Client: Two sequences first.
The target, sulfurtransferase TusE from bacteria: MAQLKVGDFSLDLDEDGFIQQPEKWDKNVALALAETEGVNELSEKHWKLVNYLREYYQKFGVAPMIRKVCKDTNMKLNEIYELFPSGPAKGACKVAGLPKPTGCV
The starting binder, a nanobody: EVQLVESGGGVVQPGGSLRLSCAASGSIGSIDAMAWYRQAPGKQRELVALIDDDGDIYSADSVKGRFTISRVNAKDTVYLQMNSLRPEDTALYYCYMYYEARGGVYAYWGQGTLVTVSS

Folding the sequences together gives this model.
């Protein structure tokens, strides 16, 4: 199992790069995860998407559908891919510290 | 089982053109995004271009003005018109189709079609 280094500590990653200790997520963990996806900084738009995903997951216990994300964040799907080239699931949800989405194939 | 069938790769000289195409081997229905990624030897796979179901496009800075993505929804088909090709465009190009349904997220990848740009 791969490891994500965040300052003085490490988090376990699954085979797709999702953290296995979601309770340890913070802004520094998000930045470290973003680097693994080739995203060297998190702009205001990046944080808007990450925060939306985390708030939704905390409320409902599942990741939102992409159509819902686009509607509520006022982002088009192509903008999500521009922000996170691996897409809404393996990109944005991963950086947000969510578990790997159901049915992710 | 849905499979993506790619075509159009090959060997071409610098400044040349190629058109890649990719079609799904079954009916997927509503596909939220179609894209092309590429992977050069020793490099990470990178997103080249993406077109969503509204027709809005993302293209990587390295290919803007040279590559054009398009889709035909009725045929579940995506194209990449590649013009003014450069040696650094040499890579294995992967077709990608993404959709989301109540059971989760579904992402399909092609096997890849090789593009070689060399003298």
Where on TusE does this nanobody sit, and what holds it there?

Consultant: What follows is modelled: both the structures and the changes in binding are computed, and none of it is measured. Numbering simply runs along each chain as shown. The target's site combines helix residues (I66, R67, L77, N78, Y81, E82, P88) with loop residues (M65, K76, P85 and the tail T102 to V105). It is partly greasy, with positive charge at K76 and R67 and negative charge at E82. On the binder, CDR2 covers the K76 to E82 stretch: L50 lies against N78 and Y81, D56 forms a salt bridge with K76, the backbone of I57 hydrogen-bonds to N78, and Y58 rests on E82. From CDR3, Y96 meets Y81, Y98 meets P88, E100 reaches I66, and V105 and Y106 line the target's tail. In the framework, Y37 and L47 hold the P85 region.

Client: Rate V105D/Y106M as a modification to the binder's binding.

Consultant: Beneficial, most likely, so this mutant becomes the current lead. In the start, V105 pairs backbone to backbone with T102 and lies against C104, while Y106 covers V105 of the target. Afterwards D105 makes only light contact with A89, T102 and G103, and M106 moves onto C104. Those contacts look no richer than before, so they don't explain the predicted gain, and the two edits can't be separated.

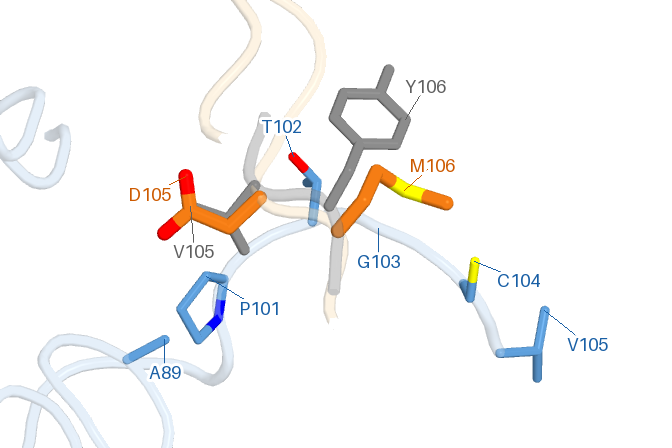
V105D and Y106M beside target residues A89 and P101 to V105, with the old side chains in gray, the new ones in orange and the target's residues in blue. These views use one predicted model apiece and draw its polar contacts as dashes; a bond that most other predictions lack is treated as absent in the text.

Client: What's the verdict on D56S in the current lead?

Consultant: Unfavourable, with much weaker binding predicted; the lead stays as it is. D56 sits in CDR2, against K76 and in a salt bridge with it. With S56, the model no longer settles on a trustworthy placement. The likely reason is charge: serine is neutral and can't replace the acid's attraction to a lysine.

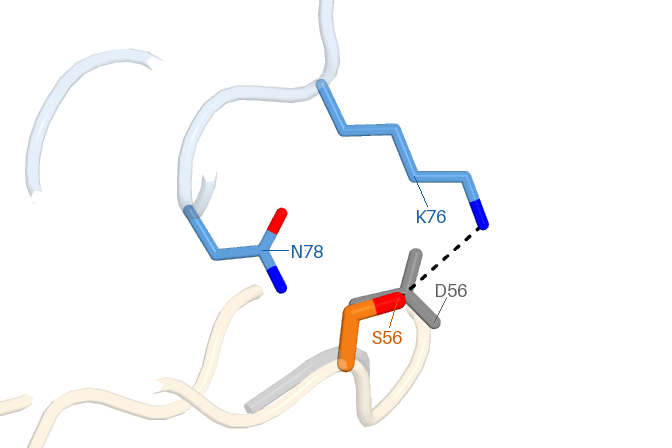
D56S, with target residues K76 and N78.

Client: Classify the effect of Y98W/G103N on interface affinity: enhancing, neutral, or detrimental?

Consultant: Detrimental, and strongly so by prediction, so neither edit is kept. In CDR3 of the lead, Y98 nestles among I66, L77 and P88, and G103 just grazes T102. The mutant has no reliable modelled pose. Tryptophan is bulkier than tyrosine, and asparagine adds a side chain where glycine has none, so crowding may be the problem, but nothing here tells which edit does the harm.

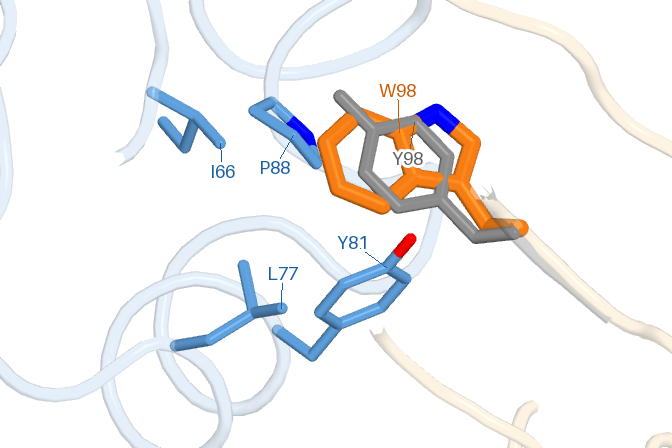
Y98W laid onto the earlier design's pose, with target residues I66, L77, Y81 and P88.

Client: I am working through a panel of designs and would really appreciate your view: does Y58L/A101Y/M106Y make the binder stick better to the target?

Consultant: No, it is expected to make binding much worse, and the lead is unchanged. Y58 in CDR2 rests against E82, A101 in CDR3 lightly meets M65, and M106 lies on C104. None of these contacts can be read with confidence in the mutant. Leucine lacks tyrosine's ring and hydroxyl, which may leave E82 poorly matched, though any of the three edits could be at fault.

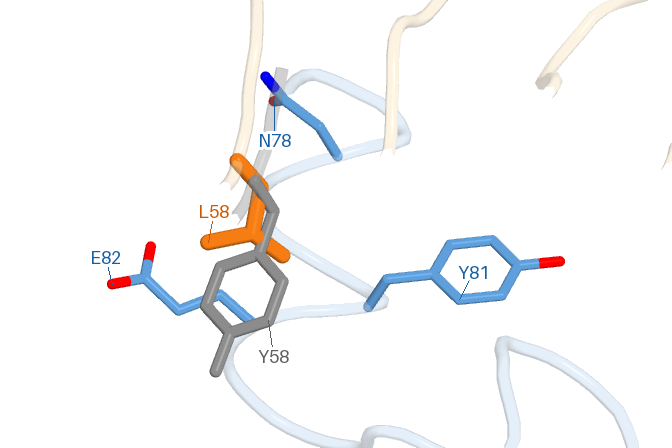
Y58L, with target residues N78, Y81 and E82.

Client: I'm planning to introduce I57D/Y58L. What happens to binding?

Consultant: Binding decreases sharply in the prediction, so the lead stands. I57 holds N78 through its backbone, and its neighbour Y58 covers E82; the mutant gives no dependable pose in which to find either contact. Y58L now appears in two failing combinations, which is suggestive but not proof. I57D also adds a negative charge not far from the acidic E82, a plausible second burden.

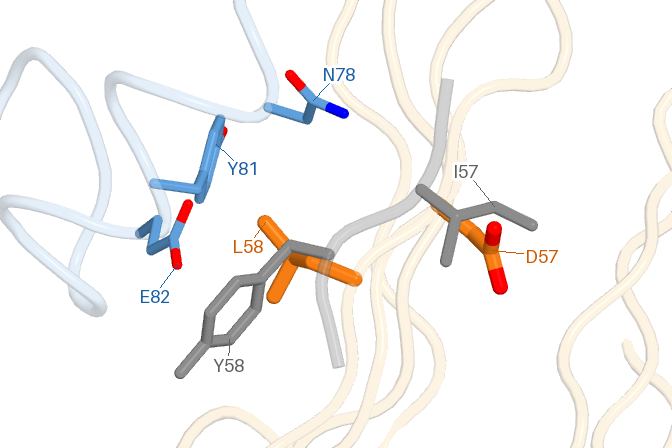
I57D and Y58L, with target residues N78, Y81 and E82.

Client: Rate Y58P/G103E as a modification to the lead's binding.

Consultant: Harmful, most likely, and by a wide margin; both edits are dropped. The lead has Y58 on E82 and G103 close to T102, and the model can't position the mutant convincingly. Proline offers no aromatic ring and stiffens the backbone, which probably suits this CDR2 position badly. G103E may contribute too, since it puts a large charged side chain where there was none.

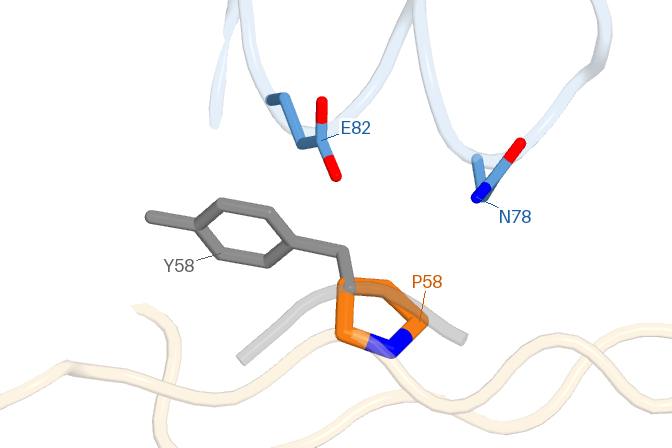
Y58P, with target residues N78 and E82.

Client: What's the verdict on D56T?

Consultant: Unfavourable, with far weaker binding predicted, and the lead remains. This is a single edit, so the effect belongs to position 56. The D56 contact and salt bridge with K76 have no confidently modelled replacement. Threonine, like serine, is polar but uncharged, and both fail here, which fits a need for negative charge facing the lysine.

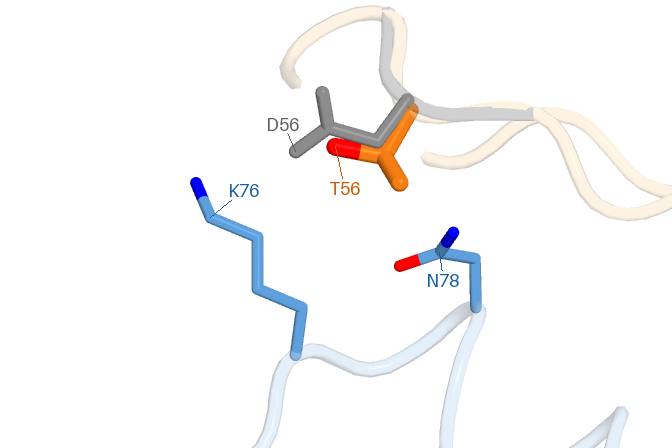
D56T laid onto the earlier design's pose, with target residues K76 and N78.

Client: Classify the effect of L50M/D54Y/D56H on interface affinity: enhancing, neutral, or detrimental?

Consultant: Detrimental, by a large predicted margin, so nothing carries forward. In the lead, L50 lies against N78 and Y81, while D54 and D56 both form salt bridges with K76. The mutant yields no believable placement. It removes both acids facing K76, and that loss of charge is the likeliest reason. What L50M does alone remains unknown.

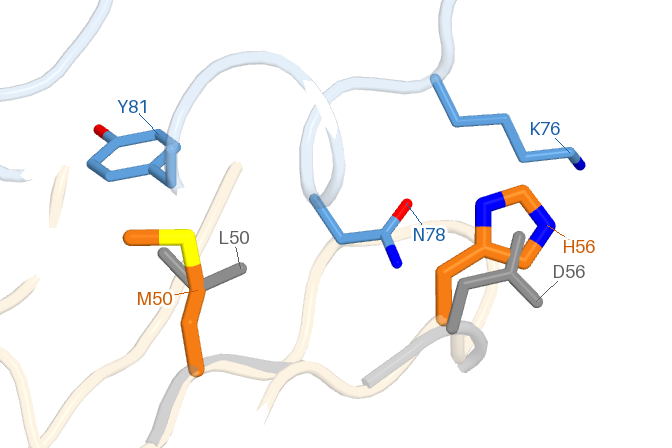
L50M and D56H laid onto the earlier design's pose, with target residues K76, N78 and Y81.

Client: Does D52T make the binder stick better to the target?

Consultant: Yes, it is predicted to improve binding, and T52 joins the lead. D52 in CDR2 has only slight contact with K76, L77 and N78; T52 settles properly against L77 and N78. Threonine is uncharged and carries a methyl group, so it probably sits more comfortably beside a leucine than aspartate does. D54 and D56 are still there to face K76.

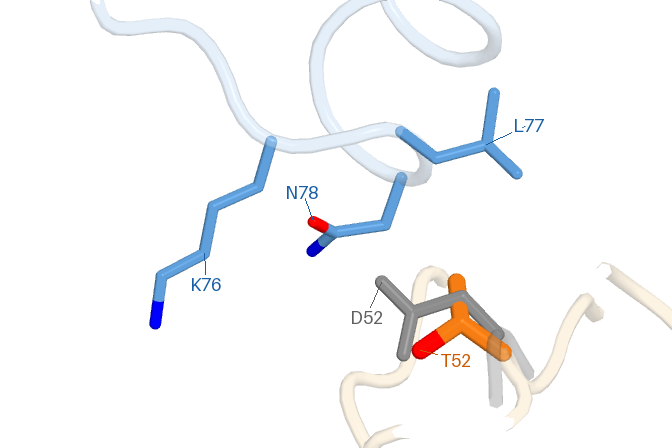
D52T, with target residues K76, L77 and N78.

Client: I'm planning to introduce I57V/D105V. What happens to binding?

Consultant: Binding decreases, by a lot, according to the prediction, and the lead keeps I57 and D105. Yet the contacts hardly move: V57 keeps its backbone hydrogen bond to N78, and V105 keeps both the backbone pairing and the packing with C104 that D105 has. The one listed loss is D56's contact with N78. That seems too little to account for so large a drop, so the cause stays open.

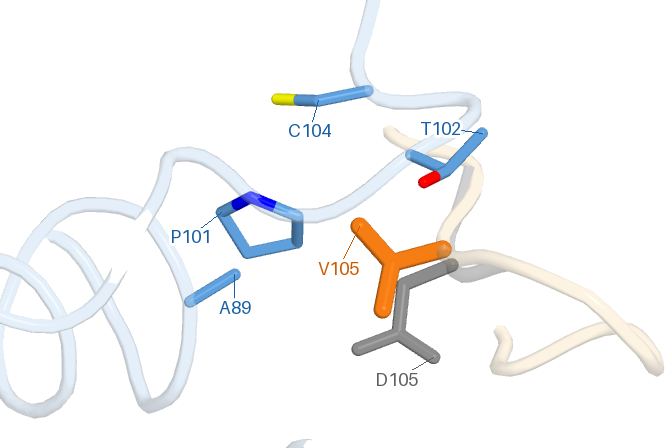
D105V, with target residues A89, P101, T102 and C104.

Client: Rate S30R/M106F as a modification to the lead's binding.

Consultant: Beneficial, most likely, so R30 and F106 enter the lead. S30 in CDR1 has no steady contact; R30 lies against R67, despite the two like charges. M106 only skims G103, whereas F106 rests firmly on it, perhaps because a broad aromatic ring offers more surface. E100 also swaps its hold on I66 for a salt bridge with R67, and D105 gains contact with M65. The credit can't be divided between the edits.

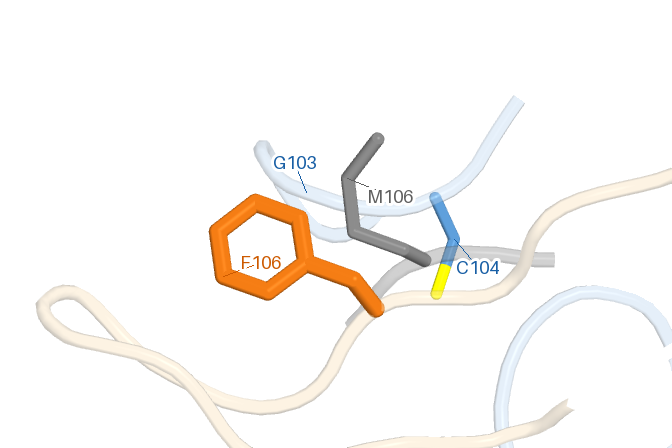
M106F, with target residues G103 and C104.

Client: What's the verdict on D53I/A101Y/D105A?

Consultant: Favourable: binding is predicted to improve, and all three edits go into the lead. I53 and Y101 make no steady contact with the target, so their part is unclear. D105 lies on M65 and I66 and hydrogen-bonds to the backbone of I66; A105 instead pairs through its backbone with T102 and C104. E100 leaves R67 and takes over the I66 contacts, and A33 now meets Y81. Alanine's small, neutral side chain may ease the fit along the tail.

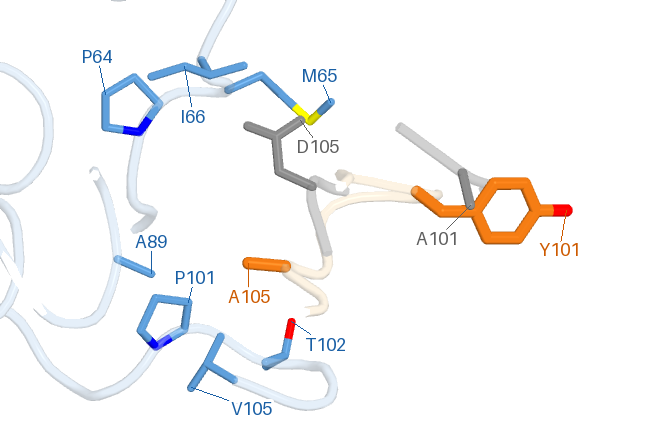
A101Y and D105A, with target residues P64 to I66, A89, P101, T102 and V105.

Client: Classify the effect of A33I/Y96I/E100M on interface affinity: enhancing, neutral, or detrimental?

Consultant: Detrimental, and heavily so in the prediction; the lead holds. A33 touches Y81, Y96 both contacts and hydrogen-bonds to Y81, and E100 hydrogen-bonds to the backbone of I66. No firm pose emerges for the mutant. Isoleucine and methionine side chains can't make those hydrogen bonds, a likely cost, though the three edits are not separated.

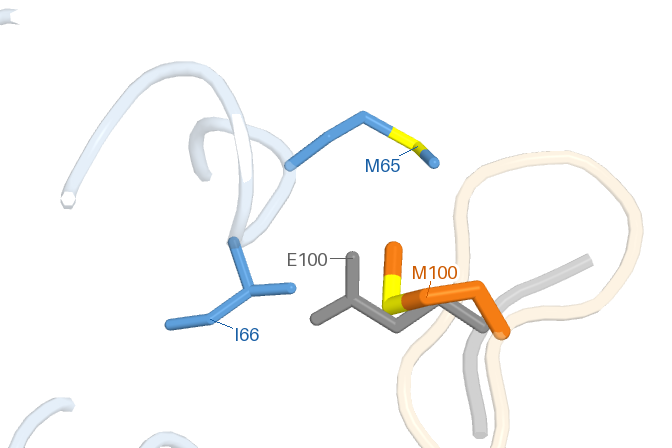
E100M laid onto the earlier design's pose, with target residues M65 and I66.

Client: Does T52D/F106Y make the binder stick better to the target?

Consultant: No, it is predicted to make binding much worse, and the lead keeps T52 and F106. D52 still touches L77 and gains a hydrogen bond to the backbone of N78, while losing its packing there. Y106 keeps F106's contacts with G103 and C104. On contacts alone this looks close to even, so they don't explain the drop. It does agree with the earlier gain from D52T.

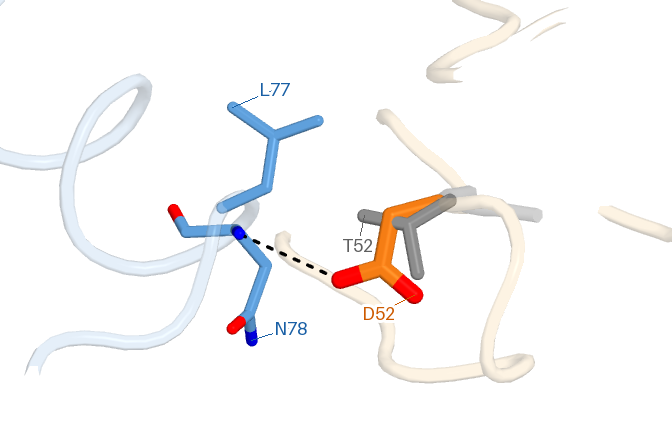
T52D, with target residues L77 and N78.

Client: I'm planning to introduce Y58K/E100N/A105L. What happens to binding?

Consultant: Binding decreases markedly in the prediction, so none of the three is adopted. The lead has Y58 on E82, E100 on M65 and I66, and A105 paired by backbone with T102 and C104, and the mutant has no credible pose to compare. Lysine's positive charge might be expected to suit E82, but it doesn't rescue this combination. Leucine's extra bulk at 105 is one possible culprit among three.

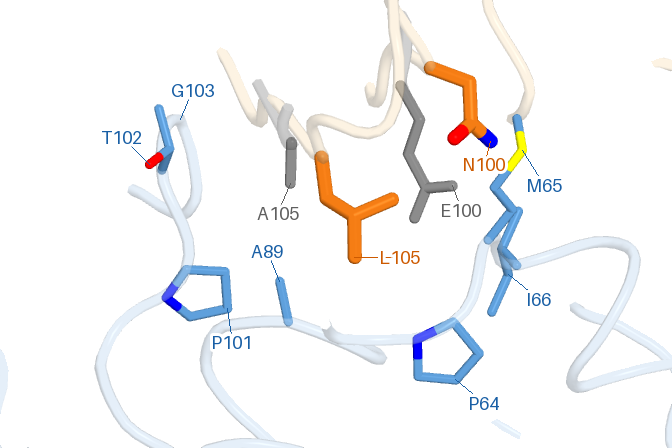
E100N and A105L, with target residues P64 to I66, A89 and P101 to G103.

Client: Rate A33E/Y108M as a modification to the lead's binding.

Consultant: Harmful, most likely, and severely; the lead is unchanged. A33 sits against the ring of Y81, and Y108 only grazes C104. The modelled mutant can't be placed with any certainty. Swapping a small, neutral alanine for a larger, charged glutamate beside that aromatic ring is the likelier fault, but Y108M isn't tested separately.

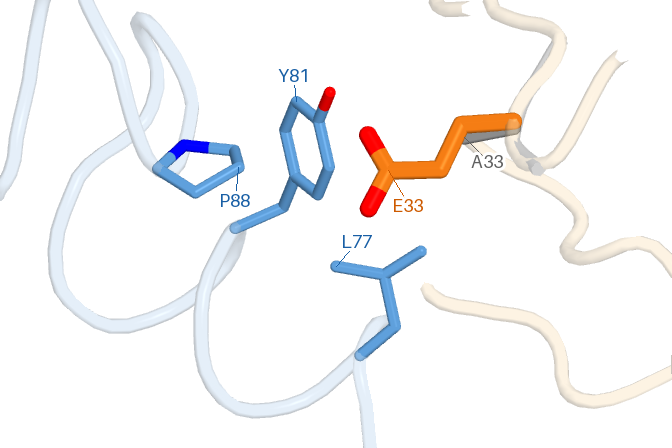
A33E laid onto the earlier design's pose, with target residues L77, Y81 and P88.

Client: And the verdict on L50P/D56G?

Consultant: Unfavourable, with binding predicted to be far weaker, so the lead survives. L50 lies on N78 and Y81, and D56 contacts K76 and N78 and keeps its salt bridge with K76. The mutant's pose is unreliable. Glycine has no side chain to offer the lysine, which matches the losses from the single edits at 56; L50P may add to the damage.

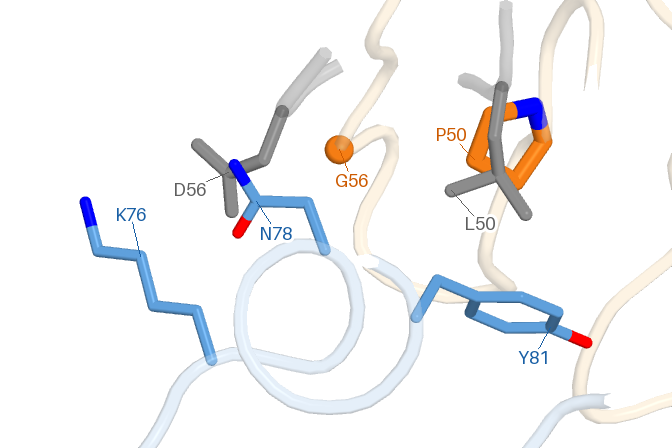
L50P and D56G, with target residues K76, N78 and Y81.

Client: Which design is best overall, then?

Consultant: The lead from the D53I/A101Y/D105A mutant. Relative to the start it carries S30R, D52T, D53I, A101Y, V105A and Y106F, and it is predicted to bind far better.
The final sequence: EVQLVESGGGVVQPGGSLRLSCAASGSIGRIDAMAWYRQAPGKQRELVALITIDGDIYSADSVKGRFTISRVNAKDTVYLQMNSLRPEDTALYYCYMYYEYRGGAFAYWGQGTLVTVSS

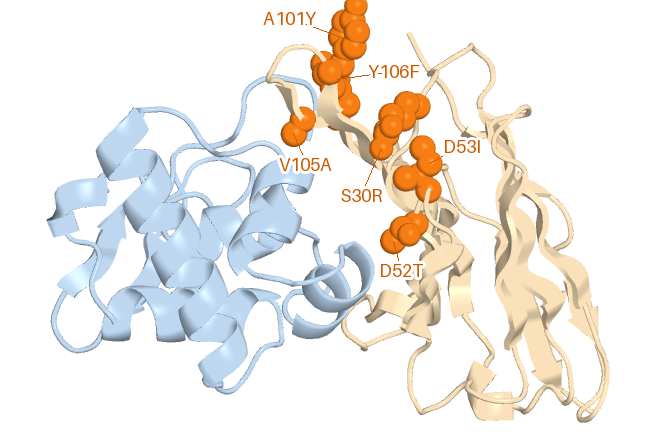
The whole final complex, with the target in pale blue, the binder in pale orange and the side chains that differ from the start as orange spheres.

Client: What does this target want from a binder?

Consultant: The predictions favor, most clearly, an acid at binder position 56 facing the target's K76: serine and threonine each fail there alone, and histidine and glycine fail in company. At 52 they favor a small, uncharged threonine against L77 and N78; D52T helps alone, and its reversal fails alongside F106Y.

The rest is less certain, because the edits came together. Tyrosine at 58 looks right against E82, since leucine, proline and lysine all sit in failing mutants. Keep L50 on N78 and Y81, Y96 on Y81, Y98 on P88, and E100 reaching I66. At 33, small alanine beside Y81 is the safer choice over isoleucine or glutamate. I57 works through its backbone, so its side chain's role is unclear.

Along the target's tail, alanine at 105 and phenylalanine at 106 belong to the best design. Aspartate at 105 also appears in improving mutants, while returning to valine, or going to leucine, appears in failing ones. R30 comes with a gain despite its like charge near R67, so treat it as tentative, along with I53 and Y101, which touch nothing steadily. Avoid above all stripping the negative charge opposite K76, and be wary of adding bulk or charge at snug positions such as 33 and 103.